The target is a helix-turn-helix domain-containing protein from uncultured Parasutterella sp.

Target sequence: MLTEYGKAVRKARIELGVTISQMAKELECSLSYLSAMENGKRPIPMKYVQMTEAYFVRMGLCENLNLKALADLSNQCVCLKGLKTDVQNLIVEIAQTELSDDDVRKMNEILTSAKNNR

Starting minibinder sequence: GKEKRELFYELLDKMTEESFDFILDIASKVSLEEAQKLLNKRIKEYKKEIEKVLGKNYDEKPLKMMAIEQEDILKAIYKELED

Predicted complex (target, then binder):
Amino acid sequence: MLTEYGKAVRKARIELGVTISQMAKELECSLSYLSAMENGKRPIPMKYVQMTEAYFVRMGLCENLNLKALADLSNQCVCLKGLKTDVQNLIVEIAQTELSDDDVRKMNEILTSAKNNR
Amino acid sequence: GKEKRELFYELLDKMTEESFDFILDIASKVSLEEAQKLLNKRIKEYKKEIEKVLGKNYDEKPLKMMAIEQEDILKAIYKELED
């Protein structure tokens, strides 16, 4: 399954000139396991996301990839732990609501505004 | 330009997924040597497909890296099957 996580990681490796074998060794992960995560065949633990981001920084990648968000999308799961209770409730309500395209657009505008005010 | 580069990476990502699925499908069904021959054939076809869409004046480095990575993945999967 083609995933945005896998696309971002492969592009970063190409730009850095490092192979998946080199990366797998540094992350202490089998090559097949790493490949499966990148191709959407296995879930991507946040520990490996953090290690991957740190690895790319060490190798000189200047670009912020936001791999946590891409991994959540690939895993089709968002962790609520540590979020405020009213935010947790809101996320659950959104997931259970059939939203129109216009509803989603308006919600994204609110989120963009909230991000800019920080 | 930038549109051509984005199209190139989209093609490579699709080909990478197809190649990985192919490797999973043939692993344990043929010898490593036969699998390597089949993978090389697929890479040659991917190169032709890219040339058909982008012409011959594209940077081949990302495709060459993808080919190396898929070969390494193939070998790693076969080694795991021995264990």

Nothing here is measured in a lab; all structures and outcomes are computed predictions.

Design 1. Binder D13 forms a salt bridge with target R10, binder F20 lies against target S35, A36, N39 and K41, and binder E69 engages target R13 and the I20 backbone. Is D13->S/F20->M/E69->M worth synthesizing if my goal is tighter predicted binding?

Prediction: No, it is expected to bind far worse than the starting design, which remains the reference. No reliable pose emerges. Losing acids that face target arginines is a plausible cause.

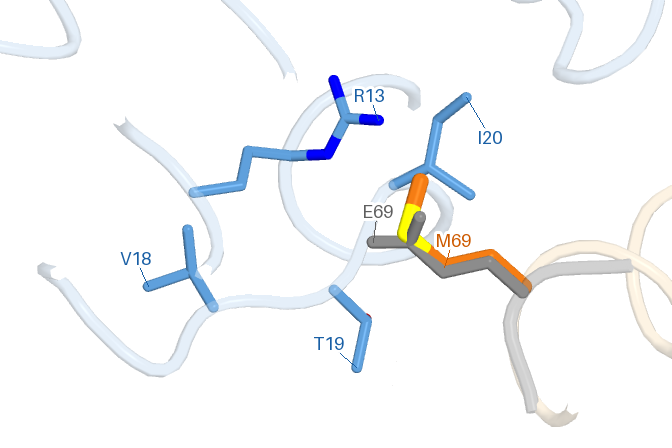
E69->M laid onto the reference pose near target R13, V18, T19 and I20, with the old side chain gray, the new one orange and target residues blue. Only one of the repeated predictions is pictured each time, with dashes for its possible hydrogen bonds; the text goes by what most predictions agree on, which may be fewer bonds.

Design 2. Binder E17 hydrogen-bonds to the backbone of target M1 and L2, binder I73 touches target L31 and S35, and binder E80 hydrogen-bonds to target S32. In the model, does E17->M/I73->R/E80->D tighten or loosen the complex?

Prediction: It loosens the modelled complex. Binder M17 and D80 lose those hydrogen bonds. Binder R73 reaches target S35 and E38, but sits near target R13, where repulsion may offset the gain.

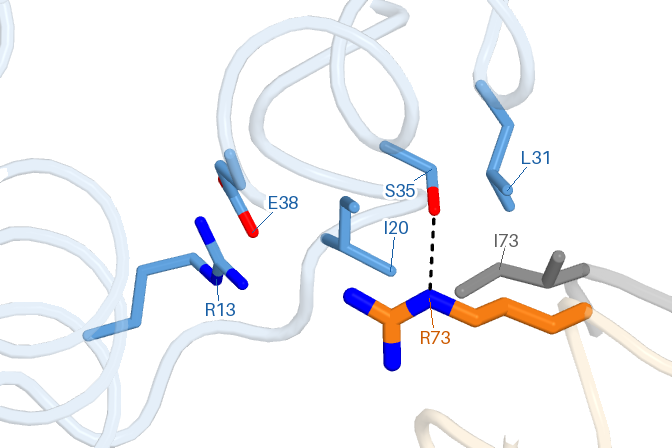
I73->R among target R13, I20, L31, S35 and E38.

Design 3. Binder T16 rests on target R10, while binder E69 and I73, on helix 3, meet target R13, I20, L31 and S35. Is T16->S/E69->I/I73->Q predicted to make a weaker binder?

Prediction: Yes, a far weaker one, which the model cannot place with confidence. Isoleucine cannot form the salt bridge to target R13, though any of the edits could contribute.

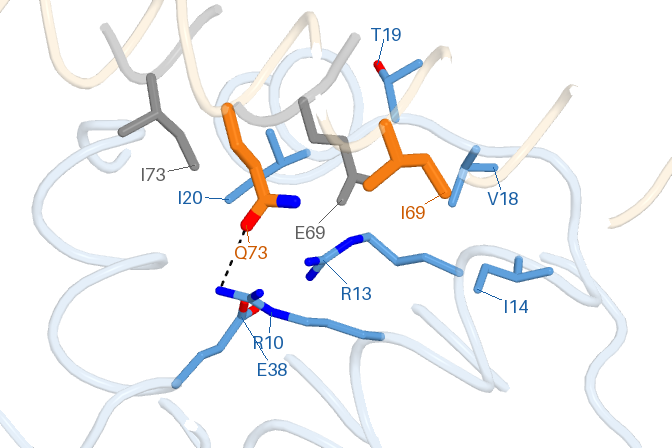
E69->I/I73->Q near target R10, R13, I20 and E38.

Design 4. Binder D13, on helix 1, touches target L2 and K7 and pairs with target R10. Binder Q70 has no lasting target contact. Do the predictions make D13->W/Q70->E worth synthesizing for tighter binding?

Prediction: Yes, it is expected to bind far better and becomes the reference. Binder W13 spreads across target L2, K7, R10 and K11, and binder R5 and Y9 gain polar contacts with target E15. Lysine and arginine have long hydrocarbon stems, which probably offer the indole ring a good packing surface. Binder E70 has no steady partner, but its share of the gain cannot be separated.

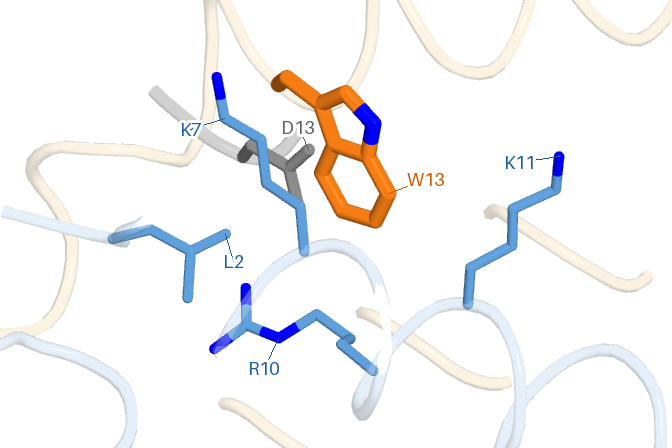
D13->W beside target L2, K7, R10 and K11.

Design 5. Binder E17 touches target M1 and pairs backbone to backbone with target L2. Binder F20 covers the patch around target N39, and binder D83 makes no steady contact. Does E17->S/F20->Y/D83->N tighten or loosen the computed complex?

Prediction: Neither; modelled binding is about the same, and the reference stays. Binder S17 keeps the backbone bond, which needs no particular side chain. Binder Y20 still covers target S35, N39 and K41, suggesting that either aromatic ring fits.

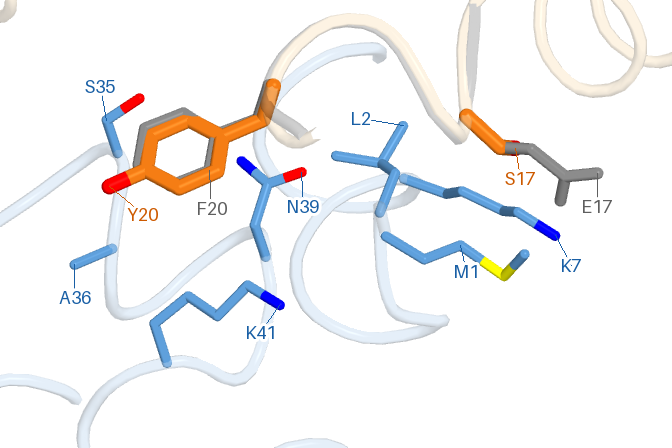
F20->Y/E17->S with target M1, L2, S35, N39 and K41.

Design 6. Binder R5 pairs with target E15, binder T16 grazes target R10, and binder E80 hydrogen-bonds to target S32. Would you expect R5->L/T16->S/E80->R to weaken binding?

Prediction: Yes, predicted binding is far weaker. Binder S16 gains a hydrogen bond to target R10, but binder L5 and R80 find no steady partners. The polar contacts lost at the edges of the interface probably outweigh the new one.

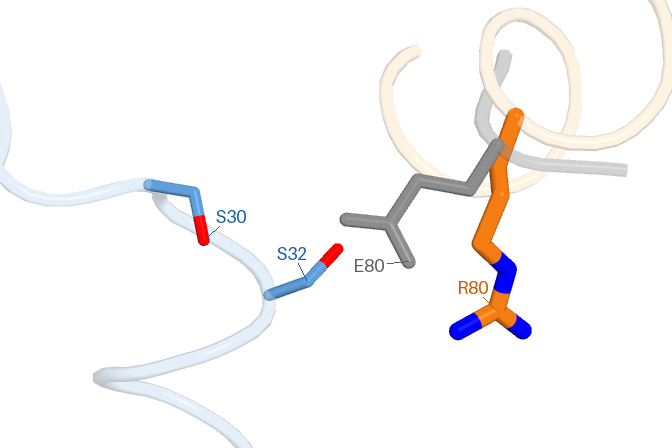
E80->R near target S30 and S32.

Design 7. Binder W13 lies across target L2, K7, R10 and K11, while binder E70 and K75 lack steady target contacts. Is W13->D/E70->K/K75->P worth making for tighter predicted binding?

Prediction: No, it is expected to bind far worse, and its placement is uncertain. Possible causes include losing the indole, adding positive charge against a basic surface, and disrupting helix 3 with proline.

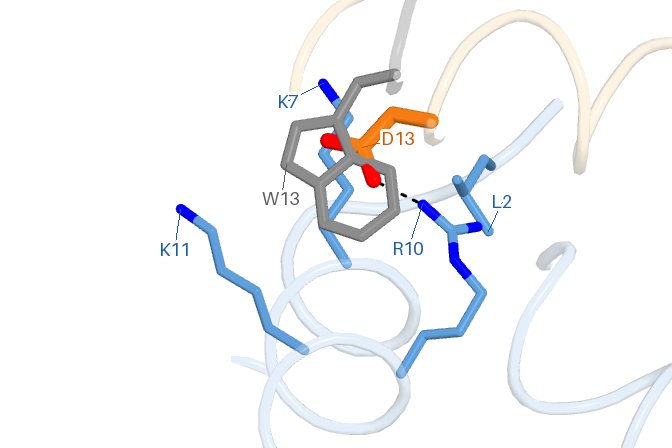
W13->D with target L2, K7, R10 and K11.

Design 8. Binder W13 covers the patch around target K7, binder E18 touches target M1, and binder D72 only skims target S21 and its surroundings. In the model, does W13->Q/E18->P/D72->N tighten or loosen the complex?

Prediction: It greatly loosens the modelled complex. Binder Q13 engages only target K7, and the links to target E15 disappear, although binder N72 hydrogen-bonds to target S21. Reduced packing and a proline within helix 1 may both be responsible.

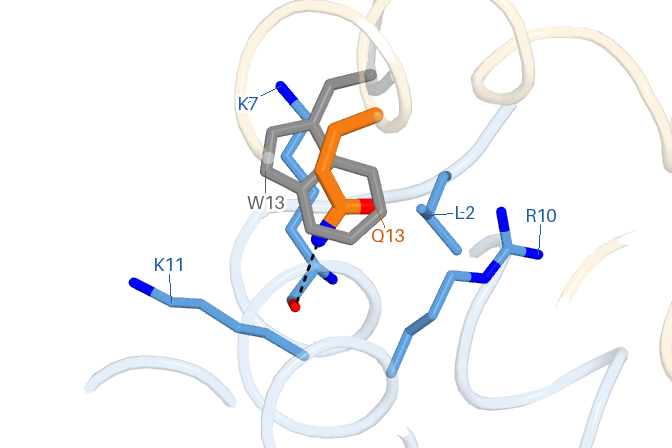
W13->Q beside target L2, K7, R10 and K11.

Design 9. Binder W13 sits among target L2, K7, R10 and K11, and binder A76 rests on target L31. Might W13->K/A76->F make a weaker binder in the model?

Prediction: Yes, a far weaker one, with no dependable pose computed. Lysine may be repelled by the basic patch, and phenylalanine may be too bulky for the space that alanine fills.

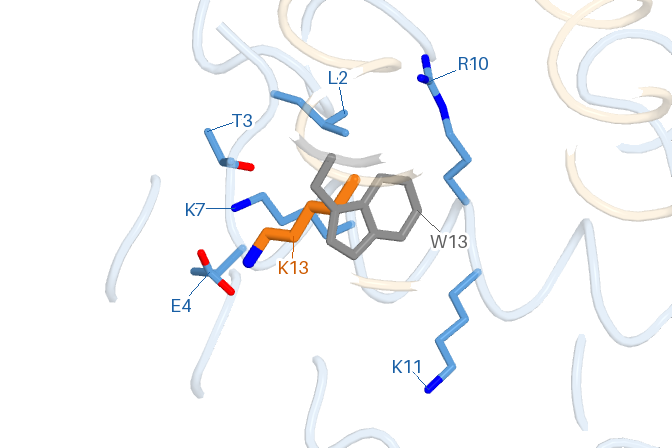
W13->K laid onto the reference pose near target L2, K7, R10 and K11.

Design 10. Binder W13 covers the same basic patch, binder E18 touches target M1, and binder K61 brushes target I14, E15 and G17. For tighter predicted binding, should I synthesize W13->Q/E18->I/K61->L?

Prediction: No, expect far worse binding. The model settles on no trustworthy pose, so contacts cannot explain the result. Loss of tryptophan is again a suspect, this time with no proline involved.

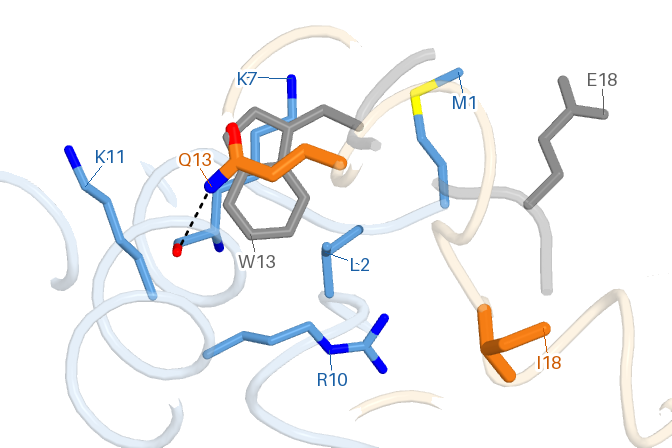
W13->Q/E18->I with target M1, L2, K7, R10 and K11.

Design 11. Binder E6 has no steady partner, binder P62 touches target I14, and binder E69 bridges target R10 and R13 while lying near target E38. Does E6->K/P62->A/E69->R tighten or loosen the modelled complex?

Prediction: It loosens it greatly, and no convincing arrangement is computed. Reversing the charge beside the target's arginines is the likeliest reason, although that edit is not tested alone.

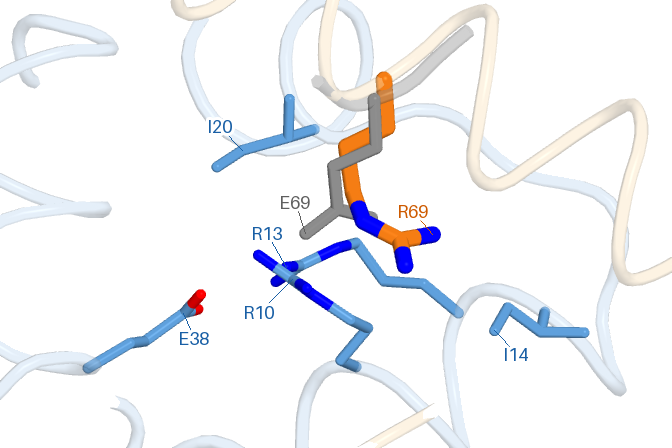
E69->R laid onto the reference pose among target R10, R13, I14, I20 and E38.

Design 12. Binder F20 covers the patch around target N39, binder K61 grazes target I14, and binder E69 pairs with target R10 and R13. Is F20->L/K61->W/E69->W expected to be a weaker binder?

Prediction: Yes, it is predicted to be far weaker, with its pose unresolved. Hydrophobic bulk apparently cannot stand in for the acid at binder position 69, and losing the ring at position 20 may add to the cost.

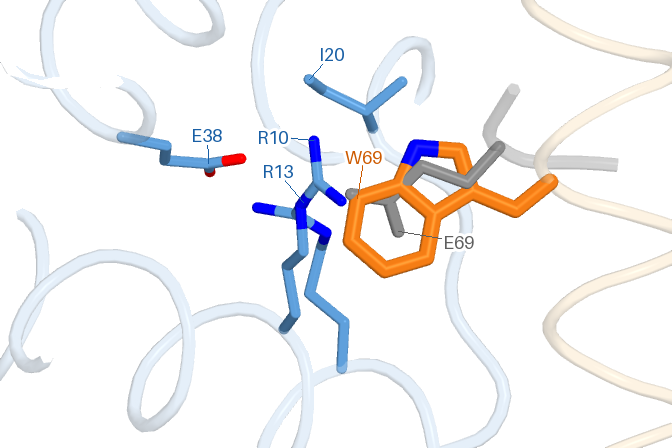
E69->W near target R10, R13, I20 and E38.

Design 13. Binder T16 lightly touches target R10, and binder F20 lies on target S35, A36, N39 and K41. Is T16->D/F20->Y worth synthesizing for better predicted affinity?

Prediction: No, it is expected to bind far worse. Binder D16 gains a salt bridge to target R10, but helix 1 loses contacts with target M1 and L2. Since tyrosine is tolerated in design 5, suspicion falls on aspartate, a poor helix former that may shift how this helix sits.

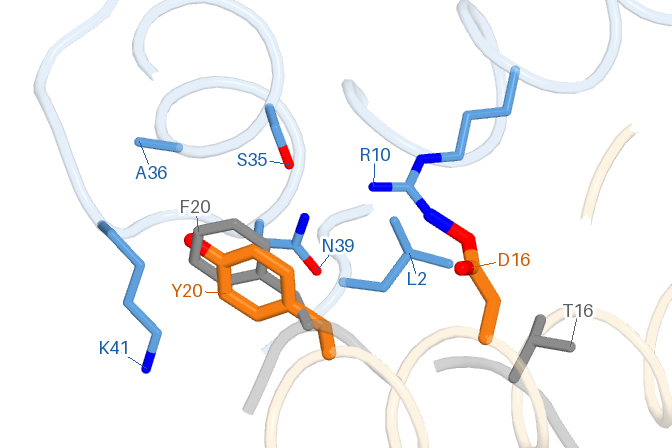
F20->Y/T16->D with target L2, R10, S35, N39 and K41.

Design 14. Binder T16 grazes target R10, and binder F20 covers the patch around target N39. Binder E69 pairs with target R10 and R13, close to target E38. In the model, does T16->A/F20->Y/E69->D tighten or loosen the complex?

Prediction: It tightens the modelled complex and becomes the reference, retaining binder W13 and E70. Binder D69 pairs with target R13, touches target T19 and I20, and hydrogen-bonds to the latter's backbone. Binder E70 now pairs with target R10, binder Y20 covers target S35, N39 and K41, and binder A16 makes only glancing contacts. The shorter acid may avoid repulsion from target E38 while letting each arginine have its own partner, but no single edit can be credited.

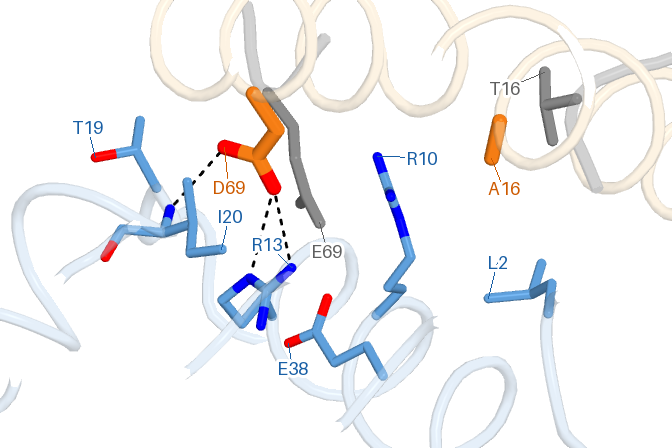
E69->D/T16->A among target L2, R10, R13, T19, I20 and E38.

Design 15. Binder Y20 rests on target S35, N39 and K41, while binder D72 hardly reaches target T19, I20, S21 and L31. Could you tell me whether Y20->K/D72->Q weakens predicted binding?

Prediction: Yes, computed binding is weaker. Binder Q72 gains hydrogen bonds to target T19 and S21, but binder K20 places a positive charge near target K41. Trading aromatic packing for repulsion probably costs more than those bonds return.

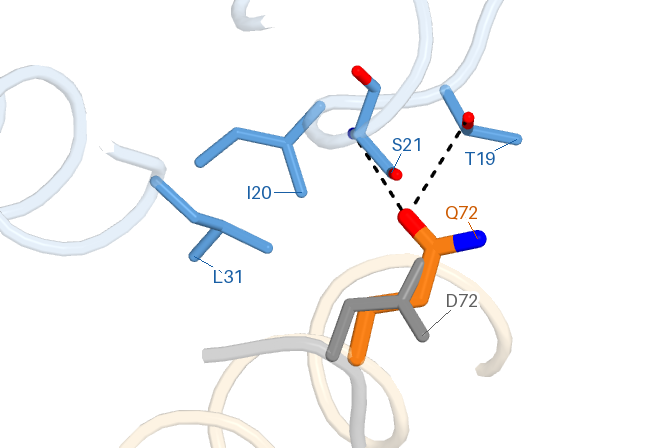
D72->Q beside target T19, I20, S21 and L31.

Design 16. Binder E17 touches target M1 and hydrogen-bonds to the target L2 backbone. Binder I68 and A76 rest on target T19 and L31, respectively. Is E17->V/I68->H/A76->V worth making if I want tighter predicted binding?

Prediction: No, it is expected to bind worse. The new residues keep those partners, and binder V76 also touches target S32, so the contacts do not explain the decline. Valine's modest helix preference is one possibility.

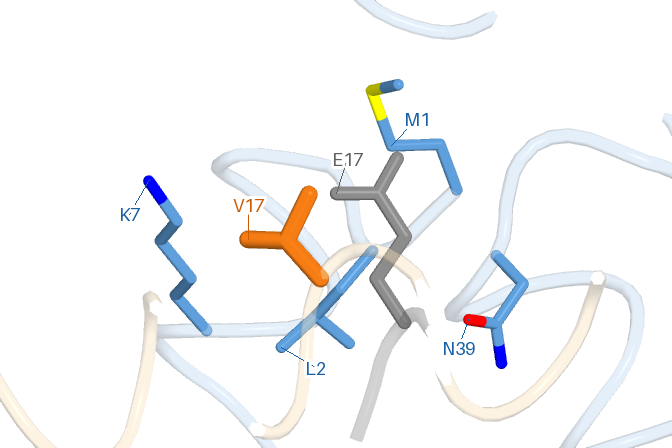
E17->V near target M1, L2, K7 and N39.

Design 17. Binder W13 spans target L2, K7, R10 and K11, and binder D69 engages target R13, T19 and I20. Does W13->D/D69->E tighten or loosen the computed complex?

Prediction: It greatly loosens the computed complex. Binder E69 keeps the same contacts as the aspartate, while binder D13 forms a salt bridge to target R10 but covers less of the patch. This suggests that broad packing matters more than charge pairing at binder position 13.

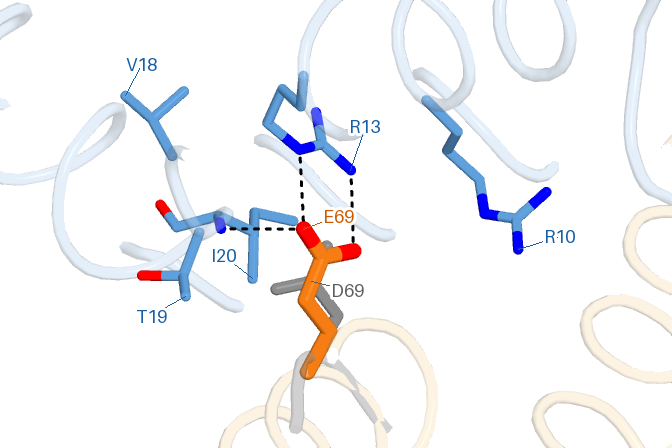
D69->E with target R10, R13, V18, T19 and I20.

Design 18. Binder A16 skims target L2, R10 and N39, while binder D69 and E70 pair with target R13 and R10, respectively. Would A16->T/D69->E/E70->Q be a weaker binder in the model?

Prediction: Yes, predicted binding is weaker. Binder T16 only grazes target R10, and binder Q70 has no steady partner. Binder E69 again serves both arginines close to target E38. This supports, without proving, the value of dividing the job between neighbouring acids.

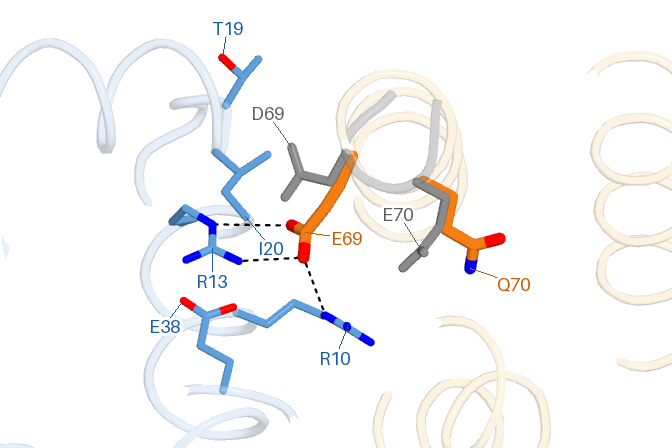
D69->E/E70->Q among target R10, R13, T19, I20 and E38.

Design 19. Binder A16 sits just within reach of target R10, and binder Q36, on helix 2, has no steady target contact. Do the predictions make A16->E/Q36->K worth synthesizing for tighter binding?

Prediction: No, it is expected to bind worse. Binder E16 forms a salt bridge with target R10, binder K36 finds no partner, and binder M66 loses contact with target I14. As in design 13, an acid here accompanies a decline, perhaps because it competes for an arginine that is already engaged.

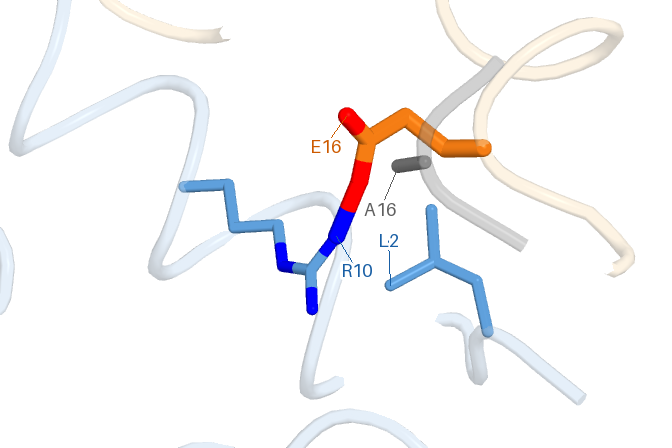
A16->E beside target L2 and R10.

The best overall is design 14, which carries D13->W/T16->A/F20->Y/E69->D/Q70->E. It is predicted to bind far better than the start, with a confidently modelled interface.

Final sequence: GKEKRELFYELLWKMAEESYDFILDIASKVSLEEAQKLLNKRIKEYKKEIEKVLGKNYDEKPLKMMAIDEEDILKAIYKELED

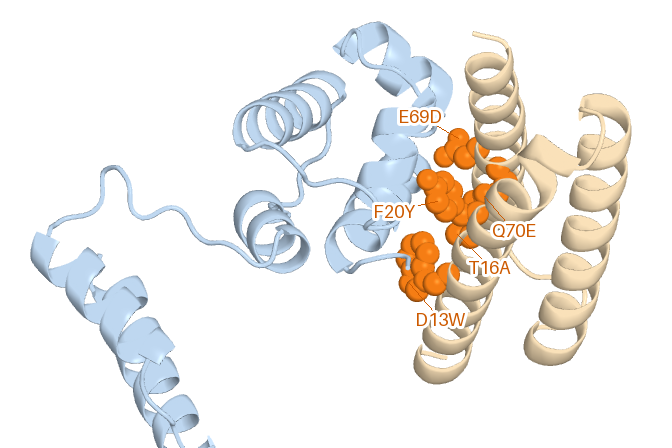
The whole final complex, with the target pale blue, the binder pale orange and side chains that differ from the start as orange spheres.

On binder helix 1, the predictions favor tryptophan at position 13, lying across target L2, K7, R10 and K11. Every design that replaces it fares far worse, though always alongside other edits. They also favor phenylalanine or tyrosine at binder position 20, against target S35, N39 and K41, and a small neutral residue such as alanine at binder position 16. Binder position 17 meets the target's N-terminus and appears to accept serine as well as glutamate.

On binder helix 3, the predictions favor acids at positions 69 and 70, ideally aspartate for target R13 and glutamate for target R10. Around them, the best design keeps binder P62 and M66 on target I14, binder M65 and I68 on target T19, and binder I73 and A76 on target L31, with binder E80 hydrogen-bonding to target S32.

The predictions argue against positive charges facing the target's lysines and arginines, hydrophobic replacements at binder position 69, acids at binder position 16, and new prolines within the contact helices. An added salt bridge or hydrogen bond is not enough by itself, since several designs gain one and are still predicted to bind worse.